Minibinder substitutions against a NUDIX domain protein

Target, a NUDIX domain-containing protein from a Chloroflexota bacterium (possibly one domain of it): MVEPVNSIAEVCPPPRIRVISLALIRRPSTGGWLAVRGEDARKGEVFYRPAGGGVEFGESSQDAVCREMMEEFGALVQPVRLMGTSENIFTYMGNTGHEIVFLWECRFVDERFYALDEIVSADDDGNRAPAHWIDPDDLAARGIPLYPDGLPELLKKVIEA
Starting design, a 63-residue minibinder: MSAEDFLNLMFAPYIDEDERRRFRDAAEEYADEDLDSETRRELRRELREIFREAMERKRRGRR

The site lies on the target where a helix running from Asp63 to Phe73 meets neighboring strands and loops. It has a greasy part, with Met70, Leu76, Val77 and Val109, and a strongly acidic part, with Glu56, Glu59, Asp63, Glu71, Glu72, Asp123 and Asp124. Arg112 and Phe113 form a further patch. Structures and rankings alike were computed, the rankings from how good each modelled interface looked; nothing was measured. The prediction for the starting design did not settle on a trustworthy pose, so its contacts cannot be read. Each design below was compared with the baseline, meaning the best-ranked design up to that point.

1. The first design carried Leu47Tyr, in the binder's third helix. It ranked about the same as the starting design, which remained the baseline. The substitution swaps an aliphatic side chain for a larger aromatic one with a hydroxyl. Neither model gave a reliable pose, so the contacts cannot say why this made no difference.

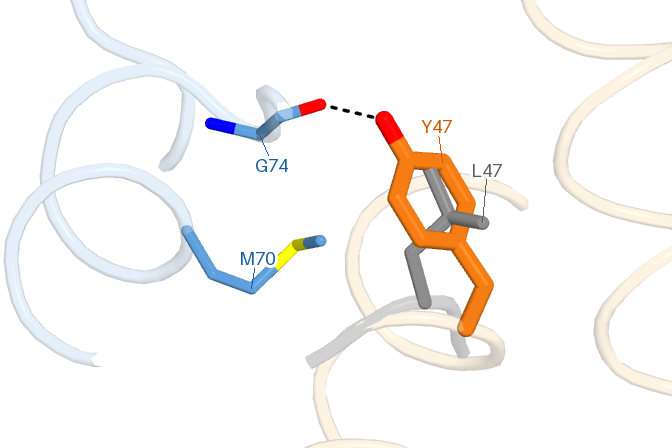
Close-up of Leu47Tyr with the old side chain in gray, the new one in orange and target residues Met70 and Gly74 in blue. The close-ups each come from a single predicted structure, whose polar contacts are dashed; the description keeps to bonds found in a majority of the models.

2. Phe6Tyr, in helix 1, was combined with Arg41Phe, in helix 3. The pair ranked level with the baseline, and neither substitution was kept. The first adds only a hydroxyl to an aromatic ring, while the second replaces a positive charge with a hydrophobic ring. With no dependable pose before or after, the effect of either on the interface is unknown.

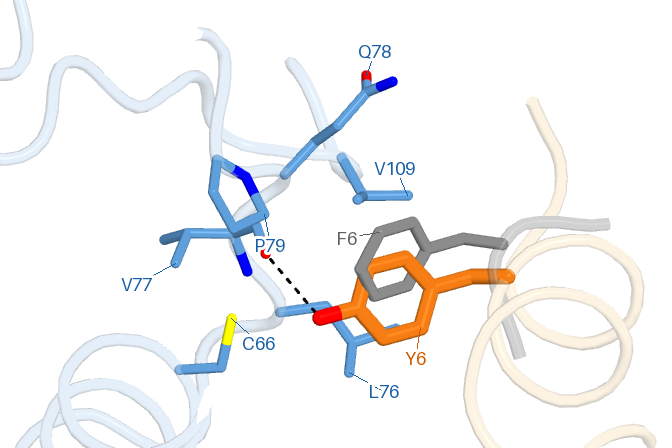
Close-up of Phe6Tyr with nearby target residues, among them Leu76, Gln78 and Val109.

3. Next came Glu19Leu in helix 2 with Phe51Tyr in helix 3. This design ranked worse, so the baseline stood. One substitution removed a negative charge and the other put a polar group on an aromatic ring. The models were again too uncertain to show which of them mattered, or how.

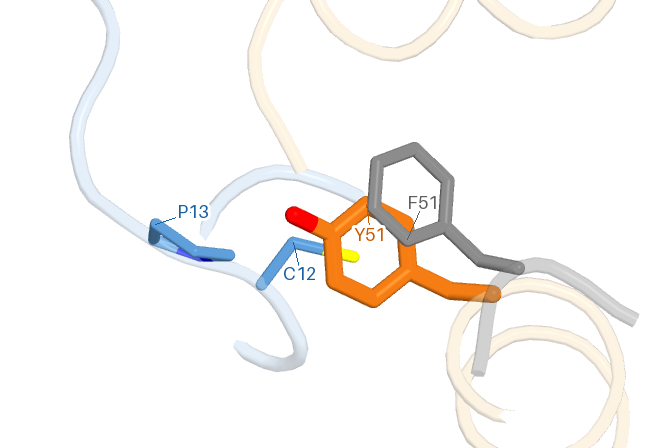
Close-up of Phe51Tyr, the old binder laid onto the new pose, with target residues Cys12 and Pro13.

4. Ser2Pro, in the loop at the start of the chain, was tried alone. It ranked about the same, and Ser2 was retained. Proline is more rigid than serine and lacks its hydroxyl, but no trustworthy contact was seen at this position with either residue.

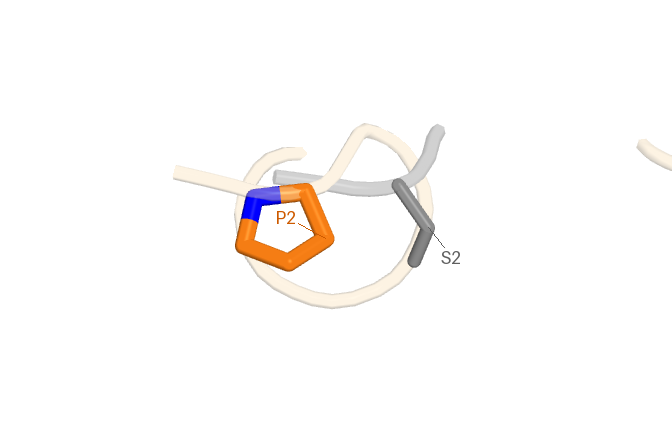
Close-up of Ser2Pro, with no target residue close enough to be drawn.

5. Phe51Lys and Arg59Gly, both in helix 3, were made together. The result ranked worse than the baseline and was set aside. Position 51 went from aromatic to charged, and position 59 lost its charged side chain altogether. Without a confident pose, the drop cannot be assigned to either one.

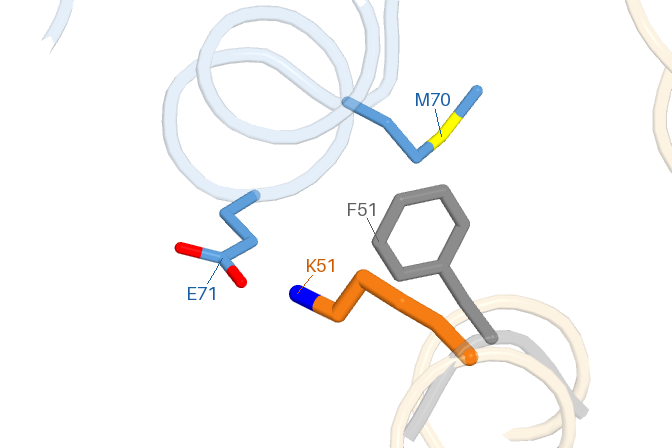
Close-up of Phe51Lys, the old binder laid onto the new pose, with target residues Met70 and Glu71.

6. Tyr30Arg, in helix 2, was joined by Arg63Tyr, at the loose end of the chain. Together they ranked on a par with the baseline, which did not change. In effect an aromatic and a positive charge traded places, but the contacts were unreadable on both sides of the comparison.

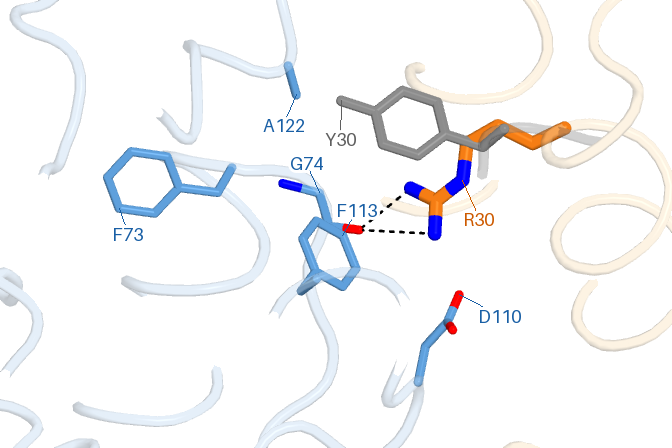
Close-up of Tyr30Arg with nearby target residues, among them Phe73, Gly74 and Phe113.

7. Phe6Val, in helix 1, and Glu29Arg, in helix 2, were introduced together. This design ranked better, and both substitutions went into the new baseline. Val6 now packed against the target's Leu76, Gln78 and Val109, whereas Arg29 held no lasting contact. A compact hydrophobic side chain probably suits this greasy spot, although the pair was never separated and the earlier pose offers no contacts for comparison.

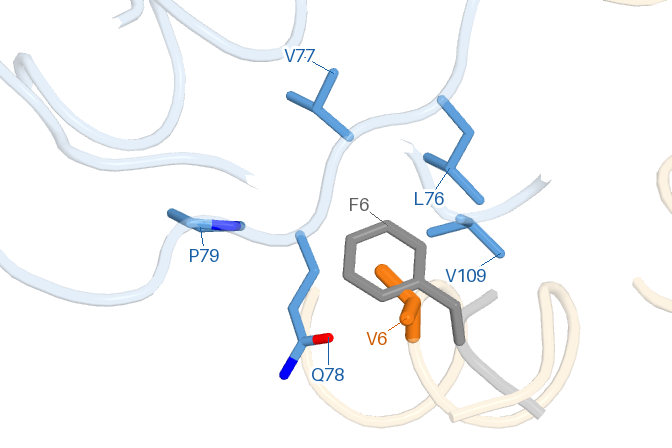
Close-up of Phe6Val with nearby target residues, among them Leu76, Gln78 and Val109.

8. Phe23Leu and Ala27Val, both in helix 2, were combined. They ranked about the same as the baseline and were not carried forward. Phe23 had packed against Met70 and Leu76, and Leu23 lost both. Val27 gained packing on Leu76, where Ala27 had only approached Asp110 and Arg112. Leu47 also came to pack on Met70. Hydrophobic contact lost at one position and regained at others may explain the even result.

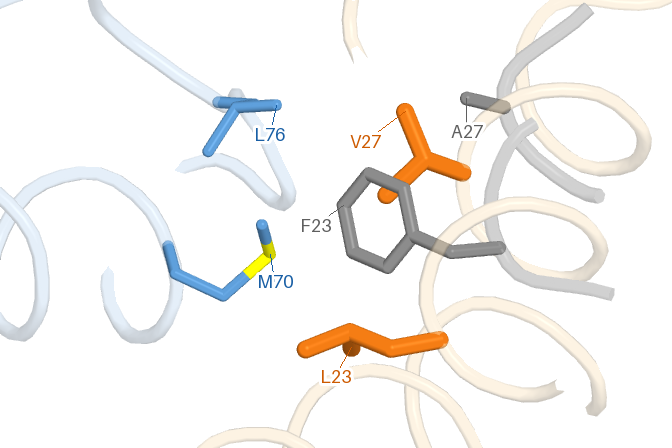
Close-up of Phe23Leu and Ala27Val with target residues Met70 and Leu76.

9. Asp32Tyr, in the loop after helix 2, was paired with Arg59Asn in helix 3. The design ranked far worse, leaving the baseline in place. Before, Asp32 sat near the target's Arg112 without close contact, and Arg59 formed a salt bridge with Glu56. Afterward the pose was no longer reliable. Asparagine has no charge to offer Glu56, which may have contributed, but Asp32Tyr could equally be involved.

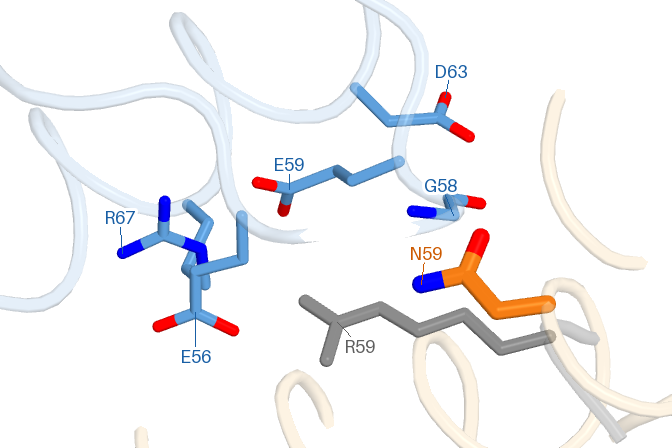
Close-up of Arg59Asn with nearby target residues, among them Glu56, Glu59 and Asp63.

10. Val6Trp, in helix 1, was made with Glu28Asp, in helix 2. Far worse was the ranking, and Val6 and Glu28 stayed. Val6 had been packing on Leu76, Gln78 and Val109, while Glu28 only skirted Arg112; the new model gave no dependable pose. Tryptophan is much bulkier than valine and may not have fitted, though the shortened acid at position 28 cannot be excluded.

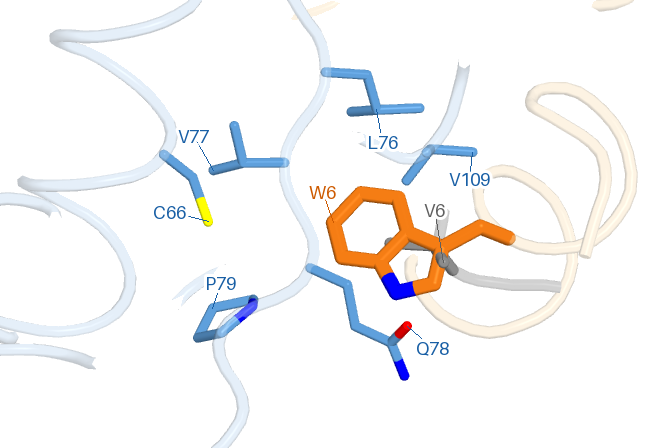
Close-up of Val6Trp with nearby target residues, among them Leu76, Gln78 and Val109.

11. Ala27Asn, in helix 2, and Leu47Met, in helix 3, were tried as a pair. They ranked better, and both joined the baseline. The backbone of residue 27 now hydrogen-bonded to Arg112, which Ala27 had merely neared. Met47 stayed loosely beside Met70, as Leu47 had, but was no longer near Gly74. These are small changes, and they do not clearly explain the gain or show which substitution brought it.

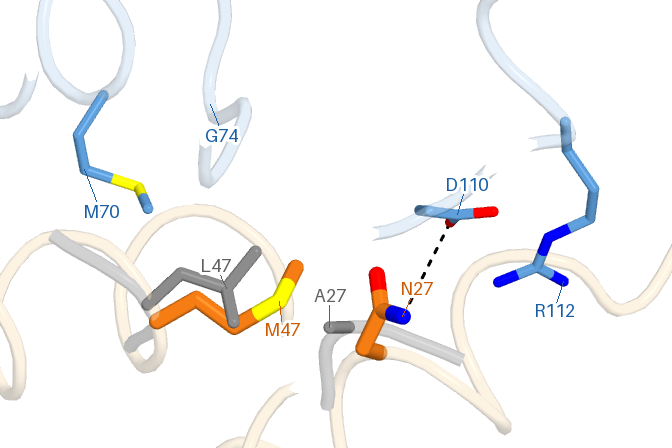
Close-up of Ala27Asn and Leu47Met with target residues Met70, Gly74, Asp110 and Arg112.

12. Arg41Glu and Arg59Lys, both in helix 3, were made together. Their design ranked about the same, so the two arginines were kept. Arg41 had formed a salt bridge with Asp124, and Glu41 made no steady contact. Lys59 kept the salt bridge with Glu56 and packed on Glu59, although its charge also lay close to the target's Arg67. Preserving a positive charge at position 59 may have helped hold the ranking despite the loss at 41.

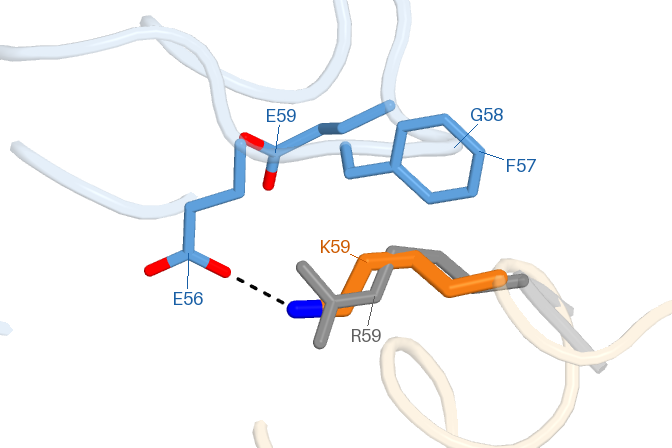
Close-up of Arg59Lys with target residues Glu56, Phe57, Gly58 and Glu59.

13. Arg41Ala was combined with Phe51Met, again in helix 3. This one ranked worse, and the baseline was unchanged. Ala41 could not replace Arg41's salt bridge with Asp124. Phe51 had packed on Cys66, Arg67, Met70 and Leu76, of which Met51 kept only Met70. New contacts elsewhere, such as Met10 on Pro79 and Tyr30 on Gly74, did not make up the difference. Lost charge, lost aromatic surface or both may be responsible.

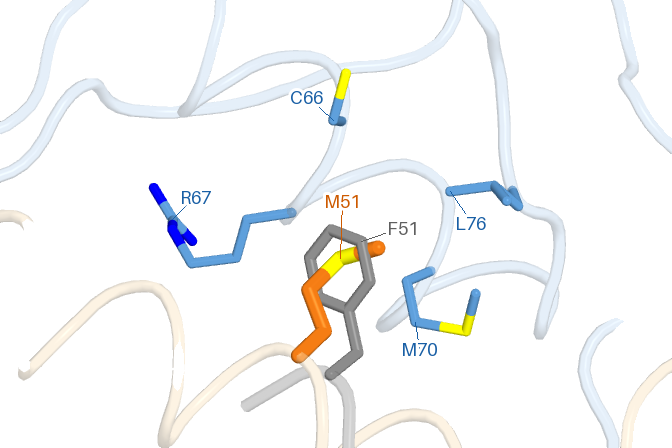
Close-up of Phe51Met with target residues Cys66, Arg67, Met70 and Leu76.

14. Leu7Gln, in helix 1, and Arg48Met, in helix 3, came together. The pair ranked far worse and was dropped. Leu7 had packed on Leu76, and Gln7 found no steady partner. Arg48 had formed a salt bridge with Asp123 and a hydrogen bond to the backbone of Glu71; Met48 only packed on Met70 and Glu71. The whole pose shifted, and Val6 lost Leu76 and Val109. Methionine's lack of charge beside an acidic patch is a likely contributor, but the two substitutions were not tested apart.

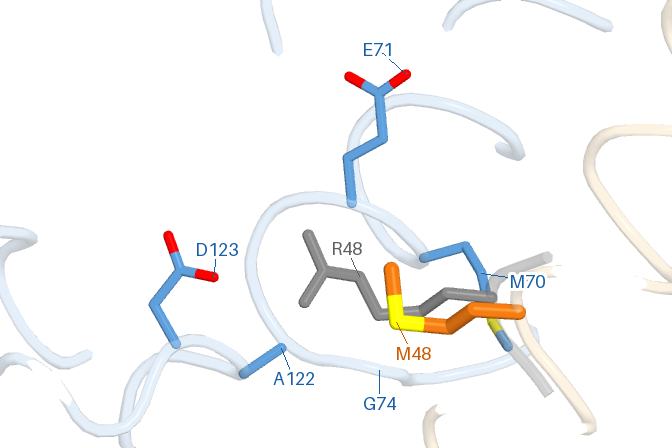
Close-up of Arg48Met with nearby target residues, among them Met70, Glu71 and Asp123.

15. Ala31Leu, at the loop following helix 2, was a single substitution. It ranked far better and became part of the baseline. Ala31 had packed on Arg112 alone, while Leu31 reached both Arg112 and Phe113. Alongside this, Tyr30 began packing on Gly74 and Phe113, and the backbone hydrogen bond to Arg112 passed from residue 27 to Glu28. Leu7 lost its contact with Leu76. The larger hydrophobic side chain probably covers this patch better than alanine did.

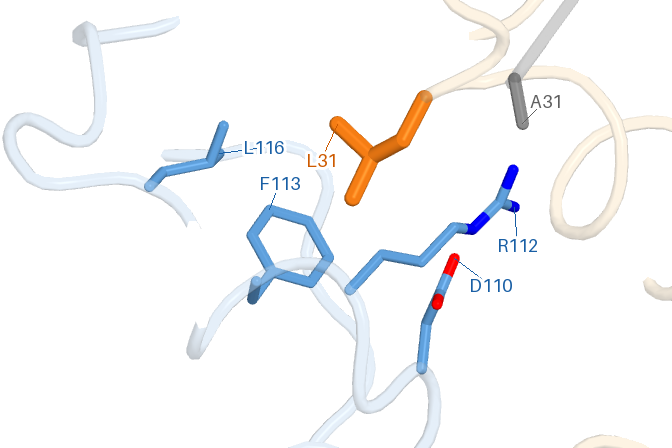
Close-up of Ala31Leu with target residues Asp110, Arg112, Phe113 and Leu116.

16. Met10Leu, in helix 1, was made with Arg44Lys, in helix 3. The design ranked better, and both substitutions were adopted. Leu10 packed on Cys66 just as Met10 had. Position 44 changed more: Arg44 had a salt bridge with Asp124 and a hydrogen bond to the backbone of Ala122, whereas Lys44 bridged Asp123 and hydrogen-bonded to Ser121 and to the backbone of Glu71 and Glu72. This richer set of polar contacts may account for the gain, but Met10Leu was not tested separately.

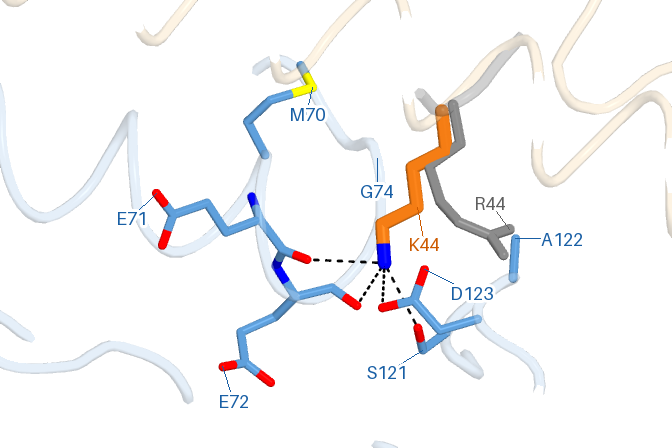
Close-up of Arg44Lys with nearby target residues, among them Glu71, Glu72, Ser121 and Asp123.

17. Ser2Thr, in the first loop, accompanied Phe51Met in helix 3. No real change in ranking followed, and the baseline was kept. Thr2 stayed at the edge of Val109, as Ser2 had. Met51 again held Met70 but lost Cys66, Arg67 and Leu76, and Lys44 lost its hydrogen bond to the backbone of Glu72. A new salt bridge between Arg52 and Glu56 may have offset these losses.

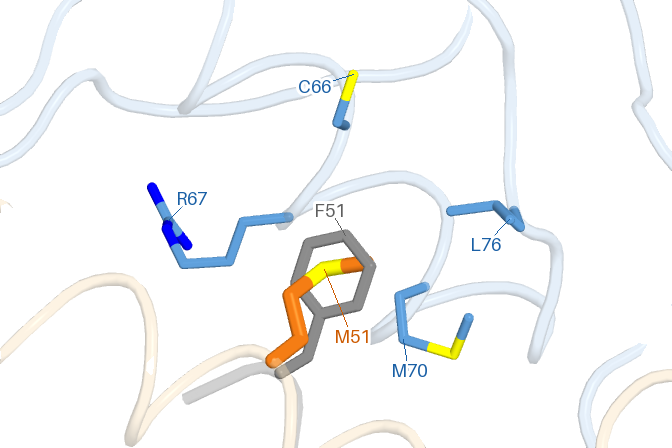
Close-up of Phe51Met with target residues Cys66, Arg67, Met70 and Leu76.

The best design overall was therefore the sixteenth, which ranked far better than the start and carries Phe6Val, Met10Leu, Ala27Asn, Glu29Arg, Ala31Leu, Arg44Lys and Leu47Met.

Final design: MSAEDVLNLLFAPYIDEDERRRFRDANERYLDEDLDSETRRELKREMREIFREAMERKRRGRR

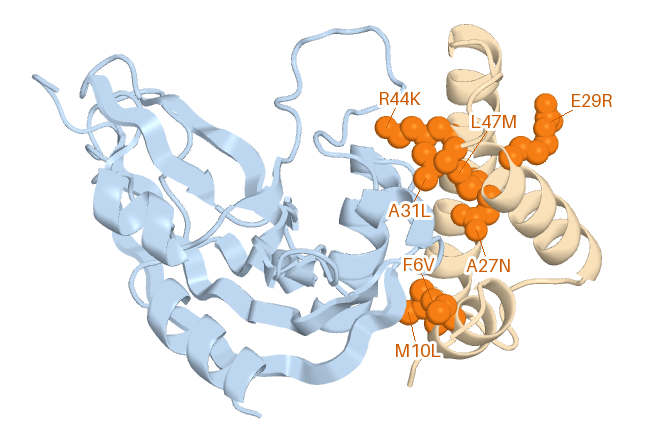
The whole final complex, target in pale blue and binder in pale orange, with the side chains that differ from the start as orange spheres.

What this target wants, as far as the predictions go, is a binder with a greasy center and a positively charged flank. In the center, Val6 covers Leu76, Gln78 and Val109, while Phe23 and Phe51 share Met70 and Leu76. The predictions favor a compact hydrophobic residue at position 6 and warn against tryptophan, though each was tested with a partner. Phenylalanine is the safest choice at 51: tyrosine and lysine appeared in designs that ranked worse, and methionine in one that ranked worse and one that ranked level.

The clearest single lesson is at position 31, where leucine, tested alone, was strongly favored over alanine against Arg112 and Phe113. Beside it, Tyr30 packs on Phe73, Gly74, Phe113 and Ala122.

On the flank, helix 3 should present positive charge to the target's acids. Lys44 and Arg48 both pair with Asp123, Arg59 with Glu56 and Glu59, and Lys58 and Arg62 with Asp63, though these last two were never varied. At 59, lysine held its rank, whereas glycine and asparagine appeared in designs that fell, so an uncharged residue there is best avoided. The same caution applies to methionine at 48, with the doubt that it came with Leu7Gln. Arg41 looks more forgiving, since glutamate there, alongside Arg59Lys, left the ranking unchanged.